The target is an HK97 gp10 family phage protein from Streptomonospora.

Target sequence: MRNHDRLTPSQQEALLREIGRTLVKAAPRNWDELTLECDALFDFSTTKATAVLDDGSTEQVSTPAEVAVKLGQLRAGMYSPGKGTWYKAVYRVTRPGRFKVHYSYDEEPSFPIPTHDHDFLVDSRVYPRDNDATPDWLRRRLAAALEAEAIAKANGN

Starting minibinder: MLSEKELKIIEEAISEALKKEGWNIVFPGYIKSVIREMKENPEFTLEVFSSSLLKKIKDKSLRKYVEKALEEIIKKEKK

In silico complex, binder last:
Amino acid sequence: MRNHDRLTPSQQEALLREIGRTLVKAAPRNWDELTLECDALFDFSTTKATAVLDDGSTEQVSTPAEVAVKLGQLRAGMYSPGKGTWYKAVYRVTRPGRFKVHYSYDEEPSFPIPTHDHDFLVDSRVYPRDNDATPDWLRRRLAAALEAEAIAKANGN
Amino acid sequence: MLSEKELKIIEEAISEALKKEGWNIVFPGYIKSVIREMKENPEFTLEVFSSSLLKKIKDKSLRKYVEKALEEIIKKEKK
Repeated sequence: MRNHDRLTPSQQEALLREIGRTLVKAAPRNWDELTLECDALFDFSTTKATAVLDDGSTEQVSTPAEVAVKLGQLRAGMYSPGKGTWYKAVYRVTRPGRFKVHYSYDEEPSFPIPTHDHDFLVDSRVYPRDNDATPDWLRRRLAAALEAEAIAKANGN
Repeated sequence: MLSEKELKIIEEAISEALKKEGWNIVFPGYIKSVIREMKENPEFTLEVFSSSLLKKIKDKSLRKYVEKALEEIIKKEKK
């Protein structure tokens, strides 16, 4: 991986500020807290955004496509050779505009529609991890995907 | 073989169903990738896949629409 693909902390912060601005524009006027949850692989990502309103109730926030684009840029730019990139991010905004983000590099992503072990193999080929940076759940998915690929190749002879 | 337009329509239906449940999804070429995997792995069938997907769609009208679209894929890919 080349150094020029990696985002600096300042560039990461700029993307996070843009995500926050976009979420605030999409949110109800009386929002108190916004939460954006992202689960992602190379070509497969989901987001879900919610608002806690000033009366304590919650409401779904429609996530503009721009947010997914910026999260993809962030995920790619946070790749570190041998260490991979994150699978999950939780982004929170509170008034008057403070935000925090938590990235999970080792927690298995959760999706609302079927994925296949191969989806993880594709991602791991783009964002490789050393063995010591590969969680057990990922190791199992990759092993299953490689076995299926080998069987398919042998049967297609 | 389904056209690129037909594949996009199916993906848009899945995306719409997920939006009703609060999810935004980015999954370029999802159906095309599923069809390719079905051809490369005889144990992976579109019927098994579509059953799993349809269980995730709570809106009955969207579920029926996606089901019909997936049946068209199955029919065309079996020929």

Every structure and every effect on binding described here comes from computation, not experiment.

The first variant changes the binder's E to S at position 21, I to K at 25 and E to K at 40. E21 has a backbone hydrogen bond with target K48, I25 lies against target F44, T46 and I113, and E40 grazes target A152. This binder is predicted to stick far worse than the baseline, the starting design. No reliable complex emerges, perhaps because lysine brings charge onto a largely nonpolar patch.

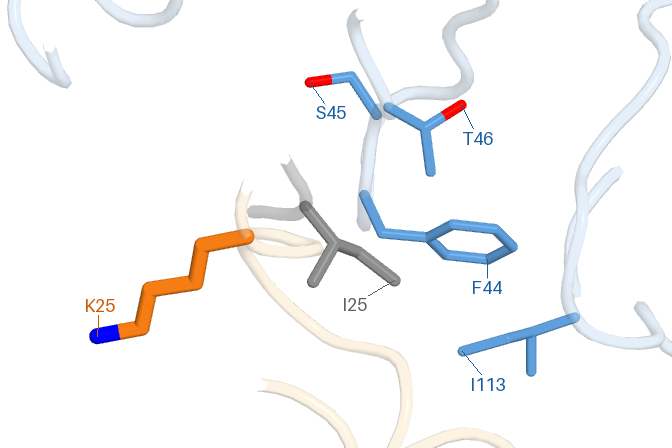
I to K at position 25 near target F44, T46 and I113, with the old side chain gray, the new one orange and target residues blue. These views use one predicted model apiece and draw its polar contacts as dashes; the text goes by what most predictions agree on, which may be fewer bonds.

Next come E to K at position 11, W to Y at 23, N to E at 24 and I to P at 25. E11 makes no lasting contact, W23 touches target T46, K48 and P112, N24 pairs backbones with target T47, and I25 meets target F44, T46 and I113. The variant outperforms the baseline in modelled binding and replaces it. Y23 retains target K48 and P112, while P25 only brushes the target strand. E24 keeps the pairing and reaches target T63 and A65, which may help, though no mutation is isolated.

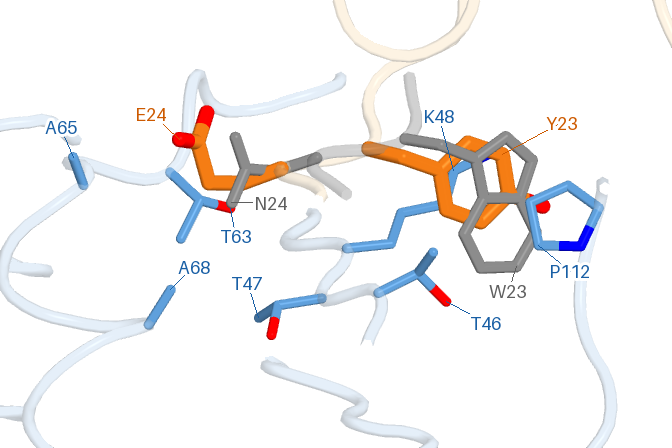
N to E at position 24 and W to Y at 23, near target T47, K48, T63 and P112.

Another variant has I to L at position 14, P to G at 28 and K to R at 32. I14 skims target I113, P28 rests on target D43, and K32 has no steady partner. Estimated affinity is far lower than the baseline's. G28 and G29 form backbone bonds to target D43, but S33 loses its bond to target H118. Glycine may leave the loop too flexible.

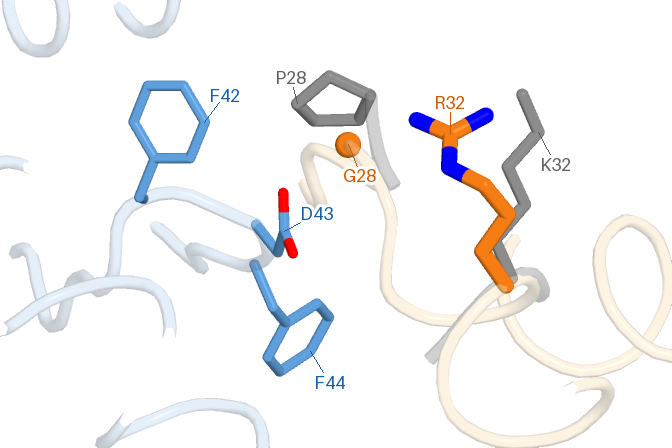
P to G at position 28 and K to R at 32, with target F42, D43 and F44.

F to Y at position 49, L to M at 53 and Y to H at 65 come together. F49 and L53 both touch target P114, while Y65 makes no stable contact. The binder is expected to stick about as well as the baseline, which stays. M53 keeps target P114 and Y49 only grazes target H116. New hydrogen bonds to target H116 and H118 may offset Y30 losing target F44 and I113.

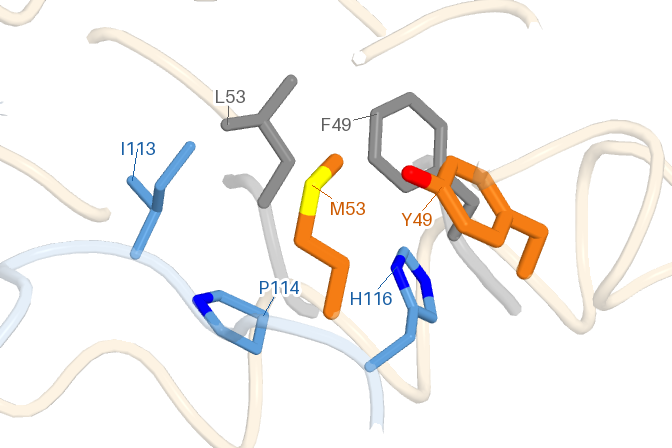
L to M at position 53 and F to Y at 49, near target I113, P114 and H116.

The next mutations are Y to H at position 30, R to S at 36 and K to P at 56. Y30 touches target F44 and I113 and hydrogen-bonds to the target's P114 backbone. R36 meets target H118 and forms a salt bridge with target E149, and K56 lies along target P112 to P114. The variant badly underperforms the baseline in predicted binding. Its placement is uncertain; shorter side chains and a helix-breaking proline are plausible causes.

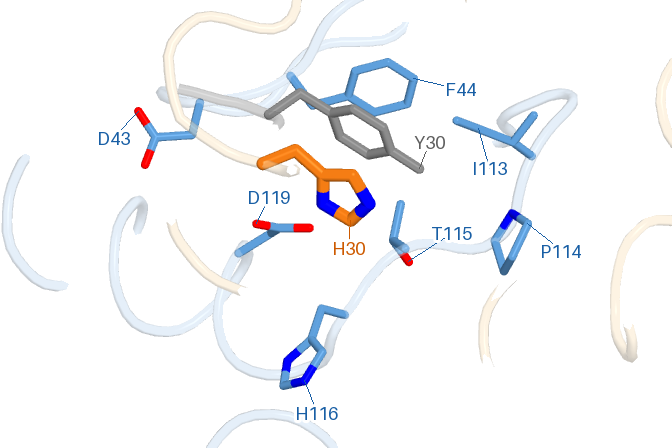
Y to H at position 30, near target F44, I113 and P114.

V to N at position 26, P to K at 28, G to N at 29 and E to F at 37 follow. V26 pairs backbones with target S45, P28 and G29 meet target D43, and E37 touches target H116 and H118. Estimated affinity is lower than the baseline's. Those contacts persist, and K28 and N29 add hydrogen bonds to target F42 and D43. However, F27 loses target F44 and I113, suggesting that polar gains do not repay lost hydrophobic contact.

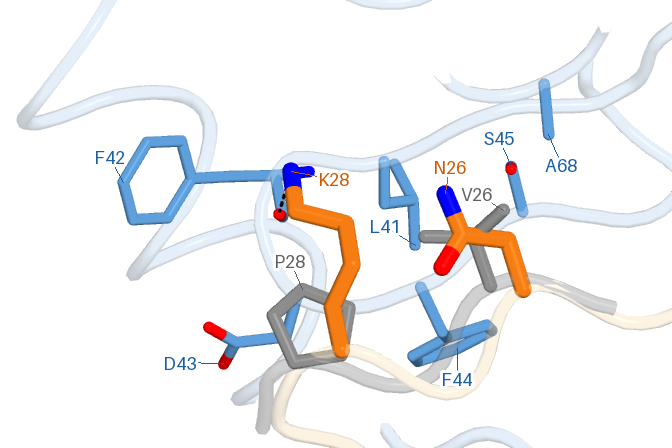
V to N at position 26 and P to K at 28, near target F42, D43, S45 and A68.

Another binder bears E to P at position 21, G to A at 22 and P to G at 25. E21 and G22 have backbone bonds with target K48 and Q60, and P25 brushes target S45 and T46. It is predicted to stick far worse than the baseline. No dependable binding mode appears, possibly because these mutations distort the turn and strand.

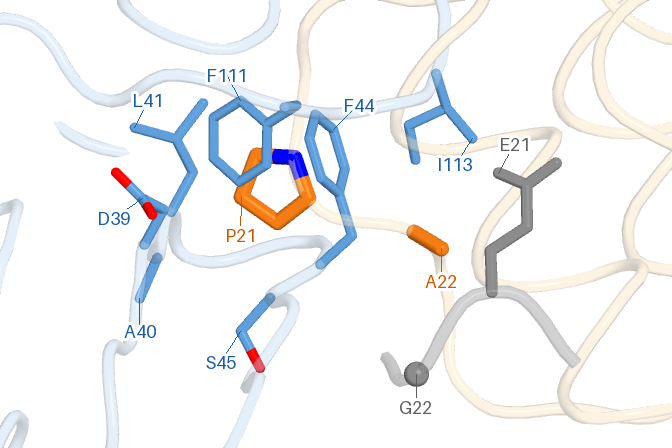
G to A at position 22 and E to P at 21, laid onto the baseline's pose, with target F44, S45, F111 and I113.

Next are E to N at position 21, V to T at 26 and Y to D at 30. E21 bonds to target K48, V26 meets target S45 and A68, and Y30 covers target F44 and I113. Modelled binding falls far below the baseline's. The complex is unresolved, and putting a charge where a ring covered hydrophobic residues is a likely contributor.

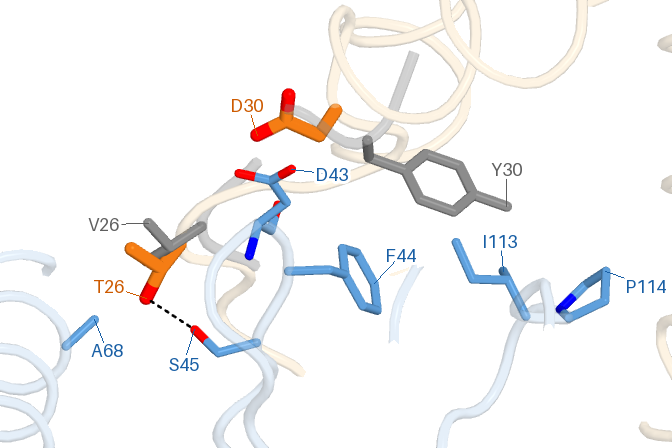
Y to D at position 30 and V to T at 26, near target F44, S45, A68 and I113.

Y to F at position 23, P to I at 25 and G to N at 29 are combined. Y23 touches target K48 and P112, P25 skims the target strand, and G29 pairs backbones with target D43. Estimated affinity is far lower than the baseline's. F23 and N29 keep those contacts and I25 meets target T46, but F27 loses target I113 and S33 its bond to target H118. The contacts hardly explain so large a drop.

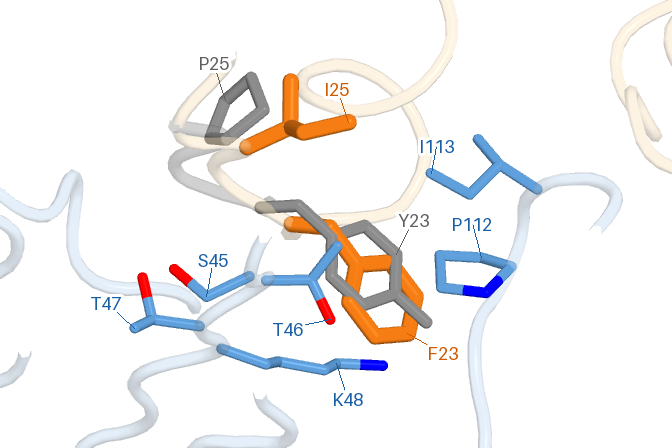
Y to F at position 23 and P to I at 25, near target T46, K48 and P112.

The next variant has K to R at position 20, G to D at 29, F to Y at 44 and F to I at 49. K20 grazes target Q60, G29 bonds to target D43, and the binder's F44 and F49 touch target H116 and P114, respectively. It is expected to stick far worse than the baseline. No trustworthy pose is found; D29 may repel target D43.

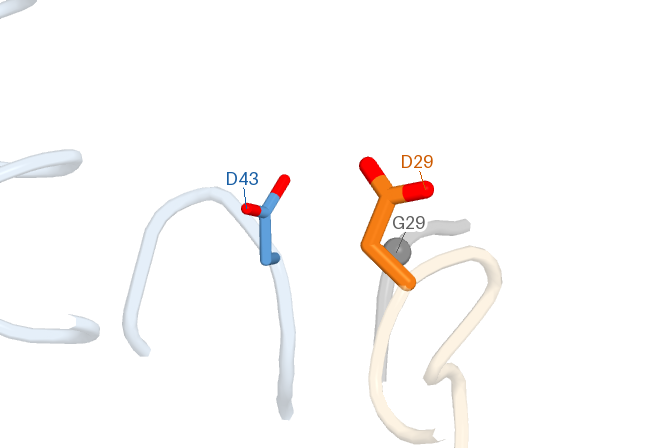
G to D at position 29, beside target D43.

Y to W at position 23 accompanies E to L at 37, L to V at 53 and E to K at 67. Y23 meets target K48 and P112, E37 target H116 and H118, and L53 target P114; E67 has no regular partner. The variant greatly underperforms the baseline in predicted binding and has no clear pose. Since the starting design docks with W23, the other mutations are likelier causes.

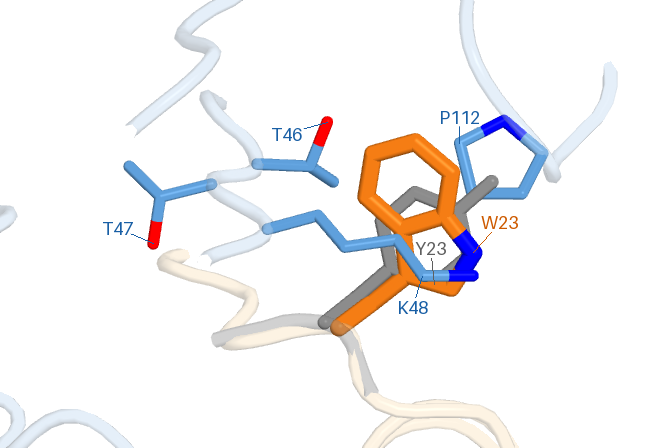
Y to W at position 23, near target K48 and P112.

Next come E to R at position 24, P to V at 25 and L to M at 53. E24 contacts target T47, T63 and A65, P25 brushes target S45 and T46, and L53 touches target P114. Estimated affinity is higher than the baseline's, and this variant becomes the baseline. R24 adds a hydrogen bond to the target's T63 backbone, V25 settles against target T46, and M53 reaches target I113 as well. Arginine's long reach and valine's preference for strands may both contribute.

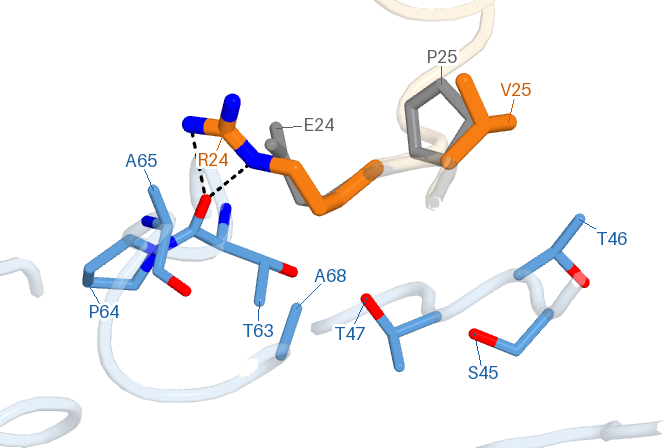
E to R at position 24 and P to V at 25, near target T46, T47, T63 and A65.

R to E at position 24 joins P to G at 28 and R to Y at 36. R24 and R36 hydrogen-bond to target T63 and H118, respectively, and P28 rests on target D43. The binder is predicted to stick far worse than the baseline. E24 keeps only its backbone pairing, Y36 touches target H118 without bonding, and G28 bonds to target D43. Losing the arginine bonds and loop rigidity may account for this.

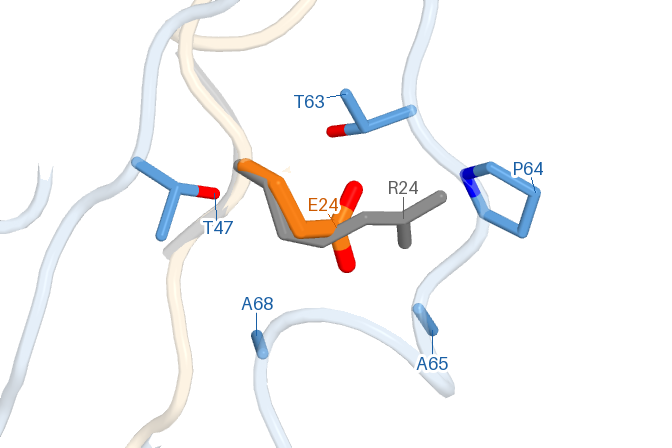
R to E at position 24, near target T47, T63 and A65.

Another variant carries L to F at position 18, K to R at 32 and E to K at 67. Only L18 has steady contacts, with target P112 and I113. Modelled binding falls far short of the baseline's. No convincing complex forms, perhaps because the ring crowds this spot.

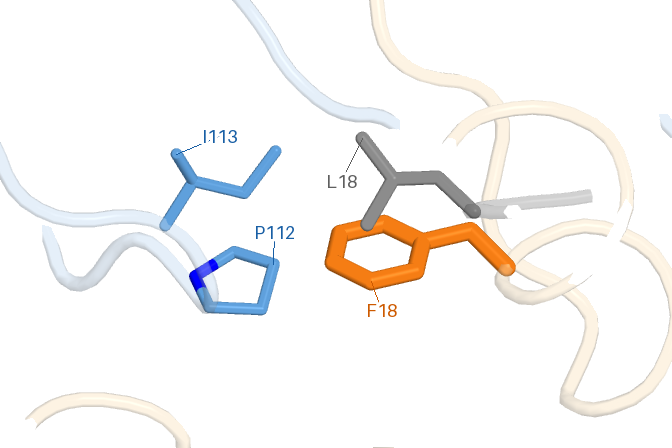
L to F at position 18, beside target P112 and I113.

R to E at position 24 now comes with E to I at 37 and F to L at 44. R24 bonds to target T63, E37 touches target H116, and the binder's F44 meets target P114 and H116. Estimated affinity is far lower than the baseline's. The pose is unreliable, possibly because both ends of the interface weaken together.

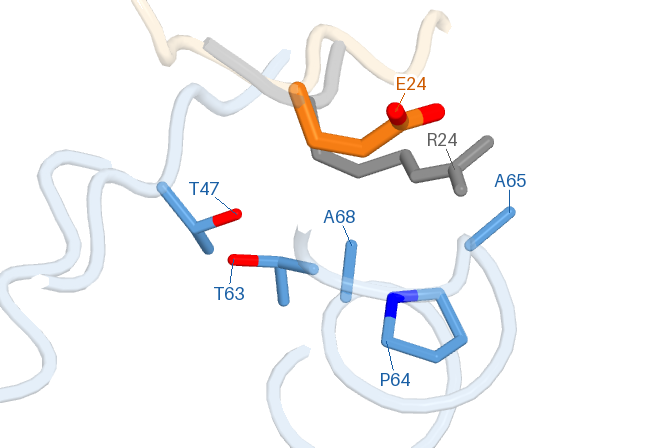
R to E at position 24, with target T63, P64 and A65.

E to S at position 21, Y to F at 30, E to F at 40 and K to L at 79 follow. E21 bonds to target K48, Y30 bonds to the target's P114 backbone, E40 touches target A152, and K79 has no lasting contact. This binder is expected to stick far worse than the baseline. It cannot be placed reliably; the missing tyrosine hydroxyl is one possible reason.

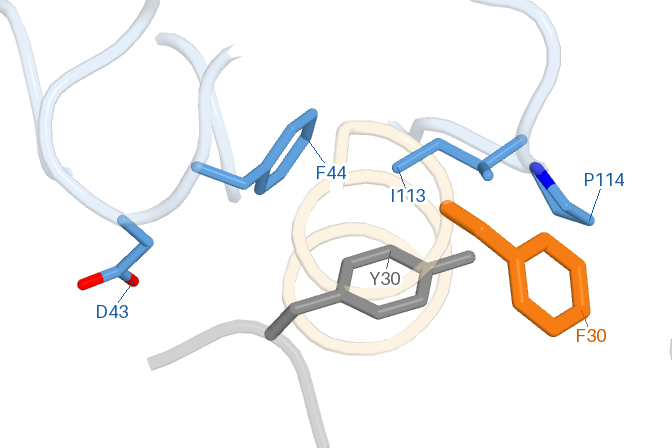
Y to F at position 30, laid onto the baseline's pose, near target F44, I113 and P114.

L to F at position 18 is combined with R to E at 24, R to K at 36 and E to K at 37. The old residues meet target P112 and I113, T63, H118 and H116, respectively. The variant greatly underperforms the baseline in predicted binding. F18 and K37 keep their partners, but the arginine side-chain bonds vanish and the binder's F44 and F49 leave target P114, losses that probably matter.

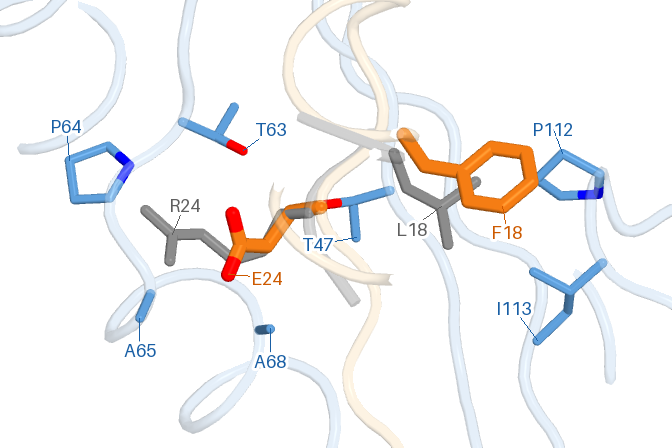
R to E at position 24 and L to F at 18, near target T63, A65, P112 and I113.

L to F at position 18 also appears with E to I at 37 and E to Q at 40. L18 touches target P112 and I113, E37 target H116, and E40 target A152. Estimated affinity is far lower than the baseline's. The new residues keep these contacts, but R36 loses its bond to target H118 and the binder's F44 leaves target P114, hinting at a shifted fit.

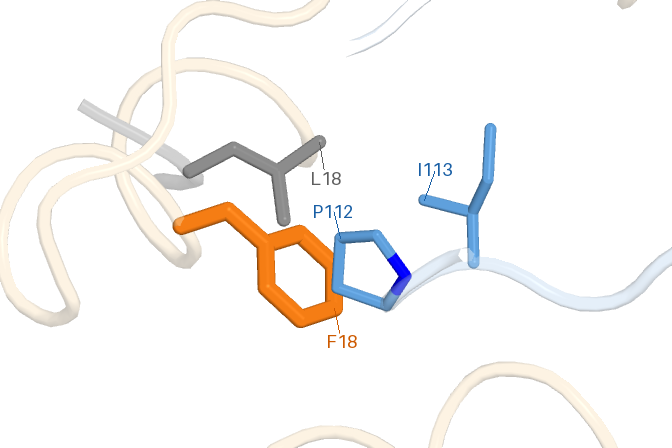
L to F at position 18, against target P112 and I113.

The best design overall is predicted to bind far better than the start, with a confidently modelled interface. It carries E to K at position 11, W to Y at 23, N to R at 24, I to V at 25 and L to M at 53.

Final sequence: MLSEKELKIIKEAISEALKKEGYRVVFPGYIKSVIREMKENPEFTLEVFSSSMLKKIKDKSLRKYVEKALEEIIKKEKK

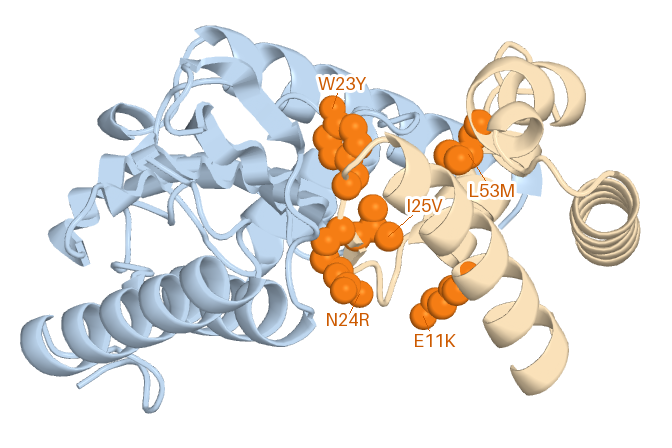
The final complex, with the target pale blue, the binder pale orange and side chains that differ from the start as orange spheres.

The predictions favor a binder whose backbone at positions 24, 26 and 29 pairs with target T47, S45 and D43. Along this stretch they favor arginine at 24 reaching target T63, valine at 25 and 26, and a proline-glycine turn at 28 and 29. The target's hydrophobic surface of F44 and P112 to P114 suits the binder's L18, Y23, F27, Y30, F44, F49 and M53, with Y30 also supplying a hydrogen bond. The binder's polar S33, R36 and E37 meet target D119, H118 and H116.

Mutations always come in groups, so single-position lessons are tentative. The predictions argue against phenylalanine at binder position 18, trading R24 for glutamate, lysine or glycine at 25, glycine at 28, and replacing E21, G29, Y30, R36 or E37 with the residues tried.